# Designing a minibinder for an AbiEi antitoxin

The target is a bacterial transcriptional regulator, the AbiEi antitoxin of a type IV toxin–antitoxin system.

Target sequence: MKQLQETGRLKKLSRGLYYVPRQSAYGALPPDDRKLVAAFLRDDNFLLLSPASYNTLELGGTQLYNRTVVYNHKRHGRFTFGNRTFDFRMKPRFPRRLSHEFLIVDLLNNLDELAEEHEDLLRNAQLKAPTLDRRKLMQAASNFGTVATKQLVKKWLDV

Starting binder sequence: SDDDGYIIVFRKGPEKFKDDEILEKILEAAAKNSKDNVIYIDASDEEELEKMLEIILELLEELRR

Structure prediction before any mutation:
Amino acid sequence: MKQLQETGRLKKLSRGLYYVPRQSAYGALPPDDRKLVAAFLRDDNFLLLSPASYNTLELGGTQLYNRTVVYNHKRHGRFTFGNRTFDFRMKPRFPRRLSHEFLIVDLLNNLDELAEEHEDLLRNAQLKAPTLDRRKLMQAASNFGTVATKQLVKKWLDV
Amino acid sequence: SDDDGYIIVFRKGPEKFKDDEILEKILEAAAKNSKDNVIYIDASDEEELEKMLEIILELLEELRR
């Protein structure tokens, strides 16, 4: 095992998980995150949220989360693959694809987990909410929001 | 999909394969997920795992030539 890894032909990412890299002009390429997660779960039904995902909302702040989060149906907990750490959260429901509407709802559900002071972030999210698709935002809150998040989104949209 | 690399997922299985069966199992596993470059395979112990990894590496290197 160590001999195979020492040649650079094979990398052990974790127990039972190995990677055979493709080489590039800049050396060995790391595995794609989506492909790695799908392989680990043996399941394509997951939602991957990188630290950059919330930045697409343009609410301020450089990084809203410190780790990549994986909503999924099979695993819960933090798992490290090589030098990459993923926070798997087992949930009964999550959308198939990210949207700004879901990201607002998810942000509100998880305010206490944010690394940054969230007073300005919350105010900017409140300003952002009316610019989004109202029906989609209400539906995301209904399907995926906590009780508190549902109430807040209704208040923000005057429903 | 593009051939950017292969992910090999092992689980401990109950069955120990004869040496001539190992190649067949690897080829079967590789075919199931060929578009994704993922190989799901069971090995009964560490020795069998190492044999399988060596065979996988040889096959992938031949395919890349």

All structures and binding changes here are computed by a model rather than measured.

## Trial 1: F10Q + R64M

How do these mutations compare with the starting design?

Prediction: They are neutral by the score. Q10 keeps the backbone hydrogen bond to target G16, which needs no particular side chain. M64 trades a hydrogen bond to target P21 for packing against R22. The start remains the working design.

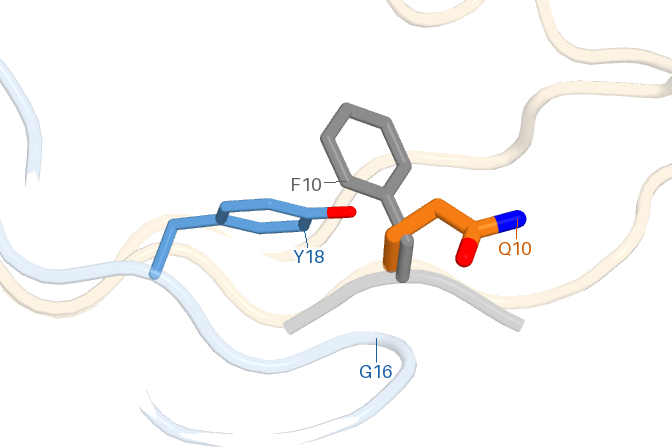
F10Q beside target G16 and Y18, with the old side chain gray, the new one orange and target residues blue. These views use one predicted model apiece and draw its polar contacts as dashes; only those that persist from model to model count as bonds in the text.

## Trial 2: G5W + L57D

What follows from adding bulk at 5 and charge at 57?

Prediction: The pair is strongly deleterious by the score and is dropped. No reliable binding arrangement emerges. Tryptophan may crowd the first strand, or aspartate may be ill suited to replace a leucine resting on target L4, R9 and V20.

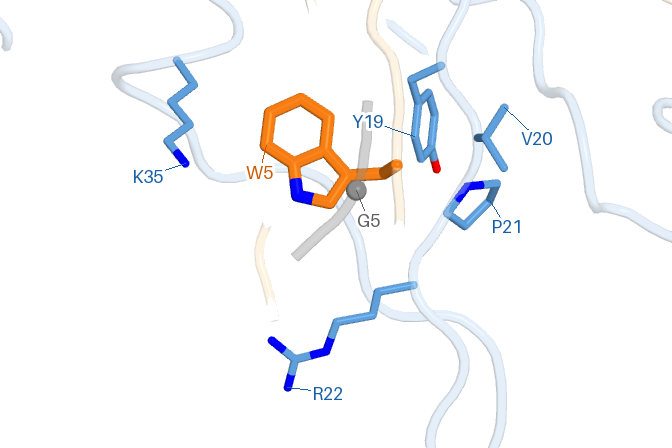
G5W with target Y19, V20, P21, R22 and K35.

## Trial 3: I7V + L57V

What happens when both side chains shrink to valine?

Prediction: Predicted affinity is higher, and this becomes the working design. In the first strand, V7 keeps target K35 and exchanges L36 for A39. On the second helix, V57 keeps target L4 and R9 and exchanges V20 for L10. Smaller nonpolar groups may seat better, though neither is tested alone.

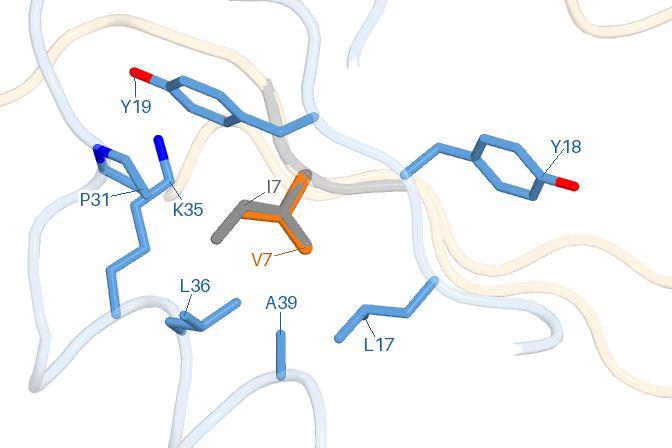
I7V with target L17, Y18, Y19, P31, K35, L36 and A39.

## Trial 4: R11I + Y40D + E58L

How does this rearrangement of charges fare?

Prediction: It is far inferior by the score and is discarded. I11 removes a like charge near target R42, and D40 forms a salt bridge with that arginine. However, the tyrosine's packing on target A39 and R42 disappears, as does E58's salt bridge to target R9. These losses may outweigh the gains.

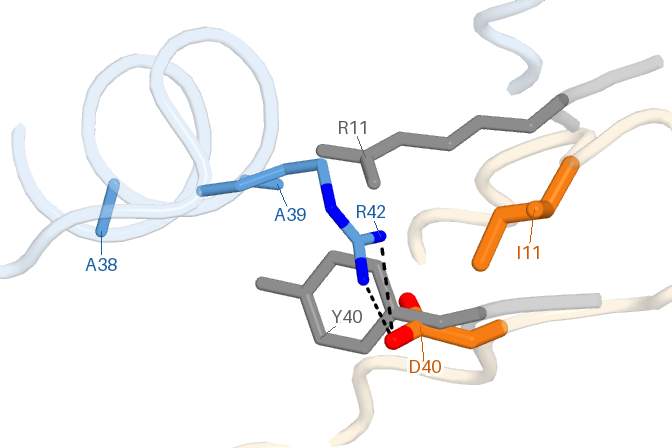
Y40D and R11I with target A38, A39 and R42.

## Trial 5: Y6L + V38A + L53V

What do three smaller side chains do?

Prediction: They are predicted to be neutral, leaving the working design unchanged. L6 retains the backbone bond to target V20, and V53 still lies against target M1, L10 and Y18. A38 only grazes target A39, so some trimming seems tolerable.

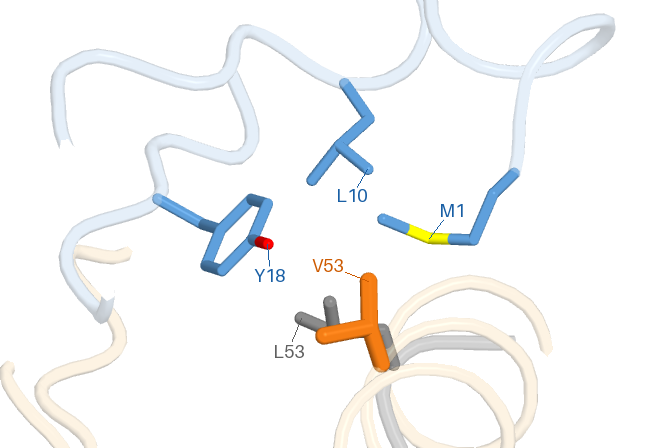
L53V with target M1, L10 and Y18.

## Trial 6: Y6W + D19L

What is the effect of a larger ring and one less acid?

Prediction: The pair is predicted to be beneficial and is carried forward. W6 keeps the backbone bond to target V20, and binder position 19 has no lasting contact either way. Neither explains the gain directly, although binder D42 now forms a salt bridge with target R42.

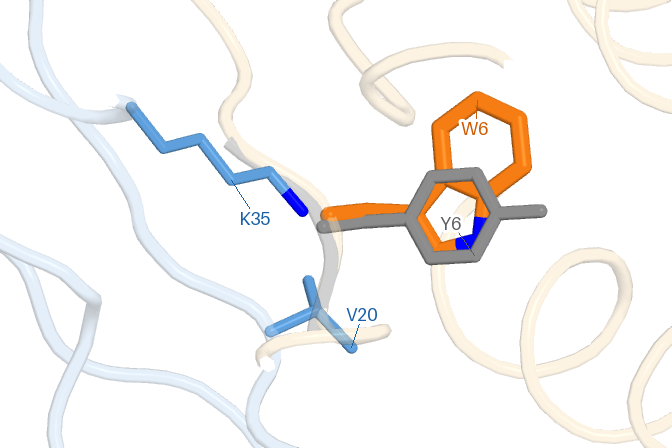
Y6W with target V20 and K35.

## Trial 7: D4Y + G5E + D36A

How does moving and removing acidic groups play out?

Prediction: Predicted affinity is lower, so the mutations are dropped. Y4 loses the salt bridge to target R22, and positions 5 and 36 both lose backbone hydrogen bonds to target K35. E5 gains contacts with target Y19 and R22, apparently too little to compensate.

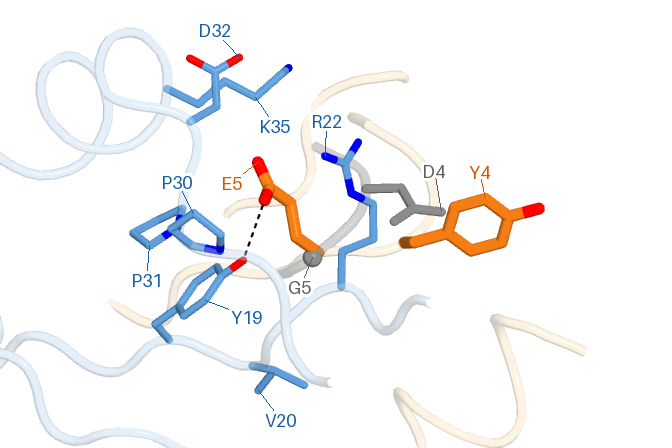
G5E and D4Y with target Y19, V20, R22, P30, P31, D32 and K35.

## Trial 8: D2N + F10L

What comes of an amide at 2 and leucine at 10?

Prediction: The variant is inferior by the score and is not kept. Position 2 makes no stable contact, and L10 meets target G16 as phenylalanine did. Binder E54 loses its packing on target L4, but the cause of the decline is unclear.

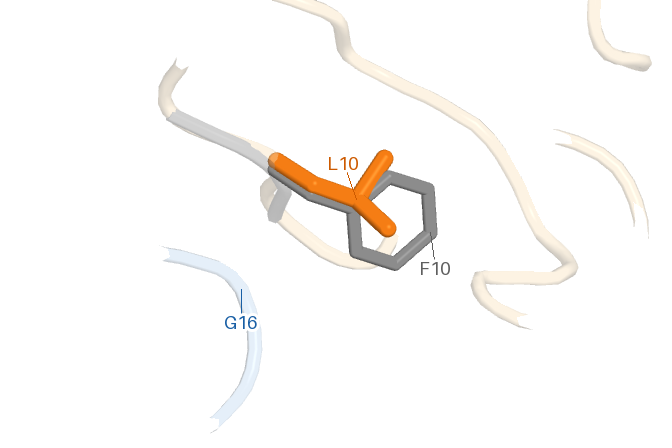
F10L beside target G16.

## Trial 9: K12S + N37G

What happens when these polar binder residues are shortened?

Prediction: Predicted affinity is about the same, and the working design stands. Position 12 stays clear of the target, while 37 only brushes target K35. Binder D4 replaces D3 against target Y19 and P31, suggesting an adaptable tail.

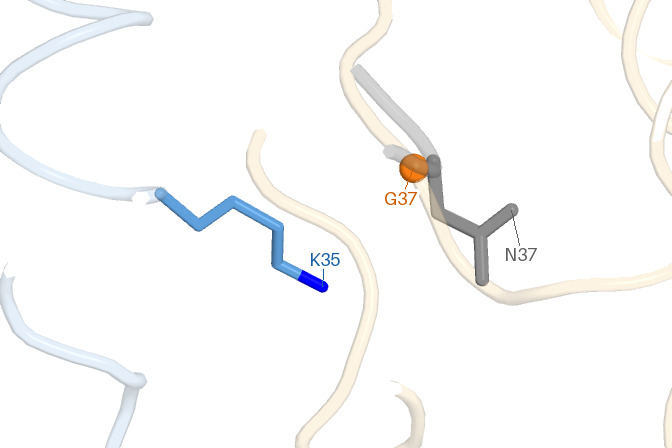
N37G beside target K35.

## Trial 10: V9A + V38I + R64W

How do three nonpolar replacements compare?

Prediction: They are superior by the score and enter the working design. A9 keeps target A39 and adds a backbone hydrogen bond to target R42, perhaps because the strand can approach more closely. I38 reaches target K35 as well as A39. W64 gives up hydrogen bonds to the target backbone but rests on P21 and R22, removing a positive charge beside that arginine. Any of the three could contribute.

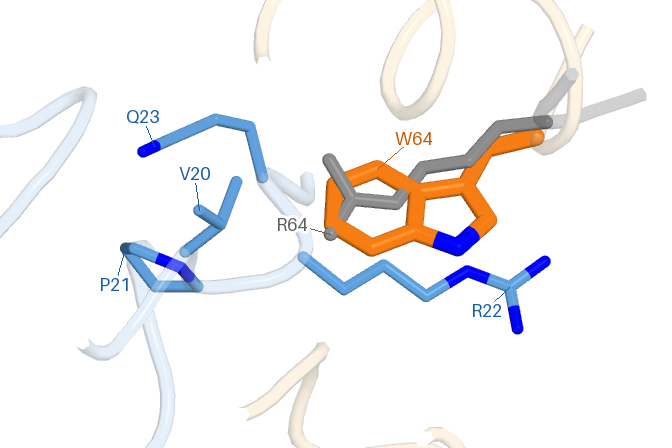
R64W with target V20, P21, R22 and Q23.

## Trial 11: D4E + Y40F

What results from a longer acid and a ring without its hydroxyl?

Prediction: The change is predicted to be neutral and is not adopted. F40 still covers target A39 and R42, suggesting the hydroxyl is dispensable. E4 swaps a network involving target Y19, P31, D32 and K35 for a salt bridge to R22, while binder S1 and D3 take over some contacts.

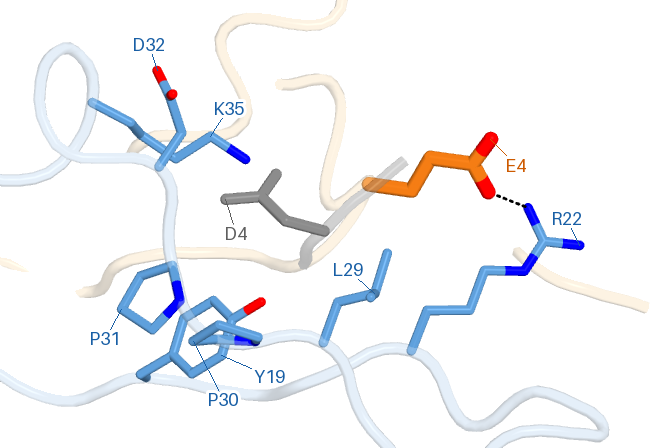
D4E with target Y19, R22, L29, P30, P31, D32 and K35.

## Trial 12: D4K + R11K + I41T

How does a set that includes a charge reversal fare?

Prediction: It is level by the score, so the working design stays. K4 brings a like charge near target R22, but binder D3 takes up contacts with target Y19, P31 and D32, possibly compensating. K11 still leans on target R42, whereas T41 loses its backbone bond to it.

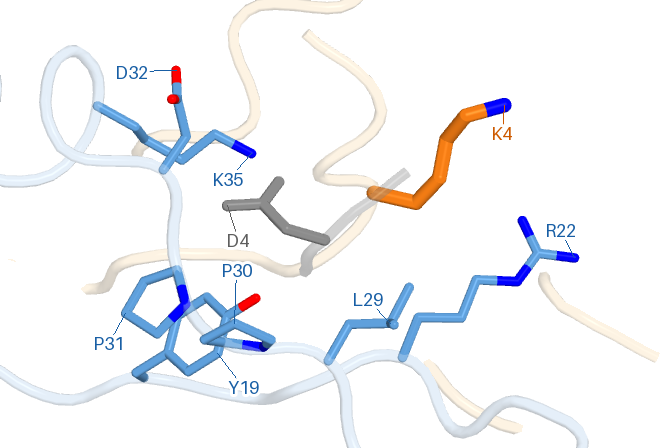
D4K with target Y19, R22, L29, P30, P31, D32 and K35.

## Trial 13: F10L + Y40E + L60I

What follows when two aromatic residues and a leucine are replaced?

Prediction: Predicted affinity is lower, and the set is rejected. L10 and I60 retain their contacts with target G16 and V20, respectively. E40 touches target R42 but no longer A39, and binder A9 loses both. Removing the ring at 40 may loosen this patch, though F10L also featured in an earlier decline.

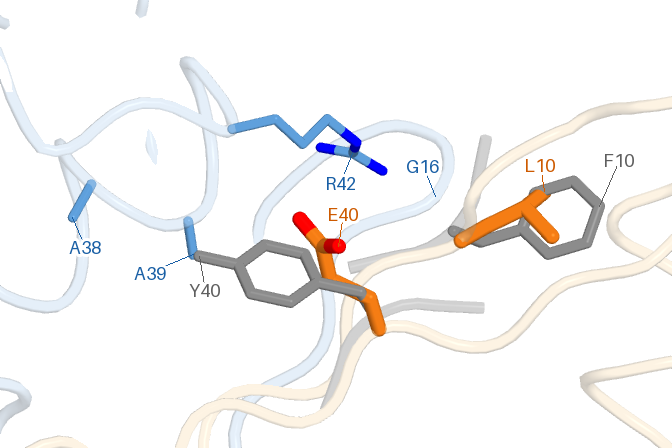
F10L and Y40E with target G16, A38, A39 and R42.

## Trial 14: D3E + A9P

What do glutamate in the tail and proline in the strand do?

Prediction: They are predicted to be strongly deleterious and are dropped. E3 loses the salt bridge to target R22. P9 still touches target A39, but backbone bonds from binder positions 9 and 41 to target R42 vanish. Proline lacks an amide hydrogen and restricts the backbone, so it may distort the strand.

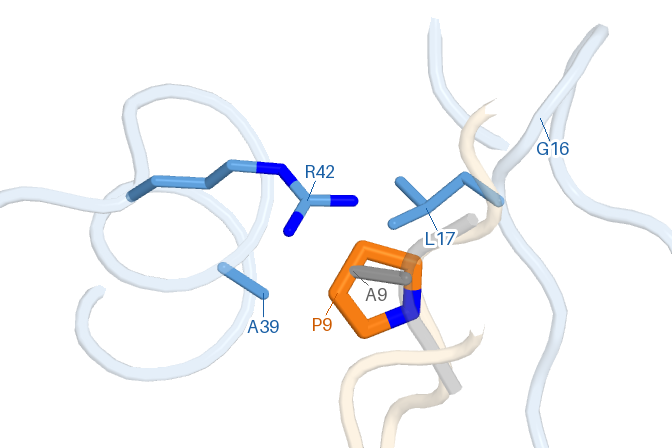
A9P with target G16, L17, A39 and R42.

## Trial 15: A9L + D36Q + E50S

How does leucine at 9 fare alongside two fewer acids?

Prediction: The result is inferior by the score and is set aside. L9 contacts target L17 and R42 but loses A39 and its backbone bond to R42. Q36 loses the bond to target K35, while easing repulsion from target D44. S50 forfeits a salt bridge to target K12 and a hydrogen bond to Y18. Several losses could be responsible.

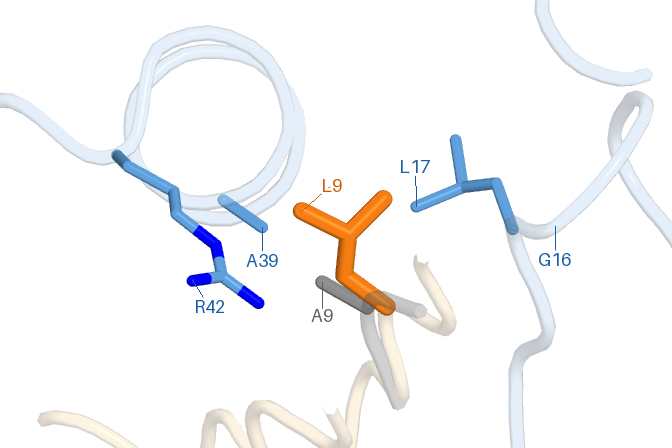
A9L with target G16, L17, A39 and R42.

## Trial 16: W6F + I8K

What happens with a smaller ring at 6 and lysine at 8?

Prediction: Predicted affinity is much lower, and the pair is discarded. The model cannot place the binder reliably. Since position 6 has accommodated tyrosine and leucine, I8K is the likelier cause: it puts a charge where isoleucine lay against target Y18.

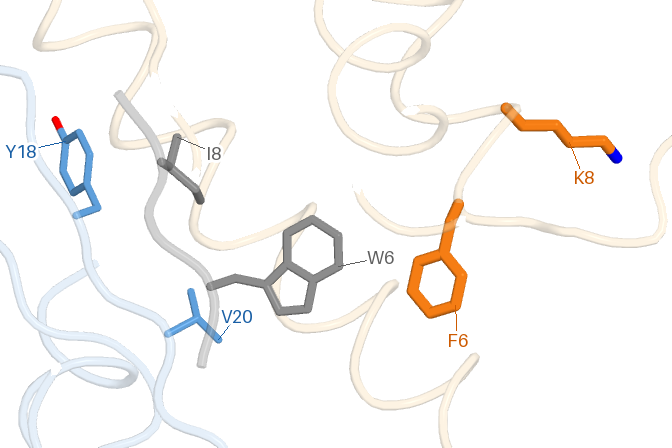
I8K and W6F, overlaid on the working design's pose, with target Y18 and V20.

## Trial 17: D2E + A9L + Y40L

What is the effect of leucines at 9 and 40 with a longer acid at 2?

Prediction: The combination is far inferior by the score and is not kept. Position 2 remains peripheral. Both leucines touch target R42 but lose A39, and binder positions 9 and 41 lose their backbone bonds to R42. Extra bulk at 9 and the missing ring may together unseat this patch.

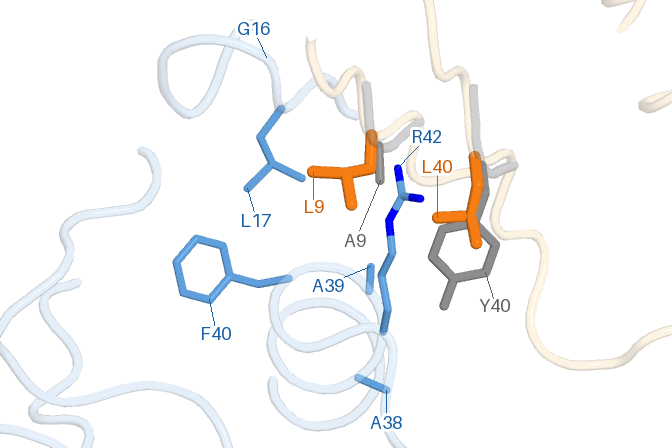
A9L and Y40L with target G16, L17, A38, A39, F40 and R42.

## What this target wants

The best design comes from trial 10 and carries Y6W + I7V + V9A + D19L + V38I + L57V + R64W. Its predicted affinity is much higher than the start's, and its interface is modelled with confidence.

Final binder sequence: SDDDGWVIAFRKGPEKFKLDEILEKILEAAAKNSKDNIIYIDASDEEELEKMLEIIVELLEELWR

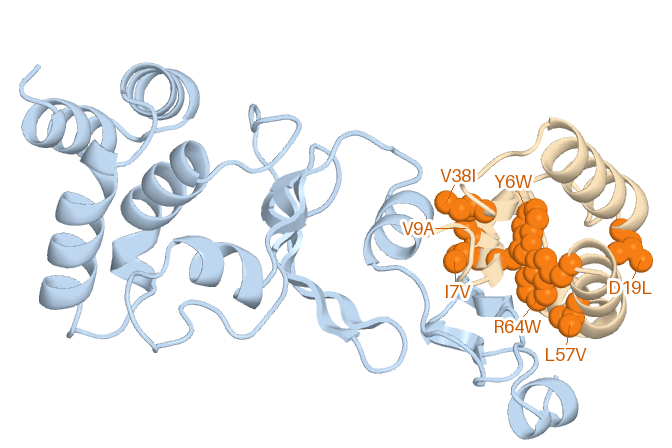
The final complex, with the target pale blue, the binder pale orange and mutated side chains as orange spheres.

The predictions favor an intact first strand, with binder positions 6, 8 and 10 pairing through their backbones with target V20, Y18 and G16. Around target A39, they favor valine at binder position 7, alanine at 9, isoleucine at 38 and an aromatic ring at 40. On the second helix, they favor nonpolar residues at 53, 57 and 60 against target M1, L4, L10 and V20, tryptophan at 64, and retaining E50 opposite target K12. The tail appears more forgiving, especially at position 4.

The predictions disfavor variants with charge at 8 or 57, a nonaromatic residue at 40, proline or leucine at 9, leucine at 10, or a replacement for G5. Because mutations always came in groups, these preferences for individual positions remain inferences.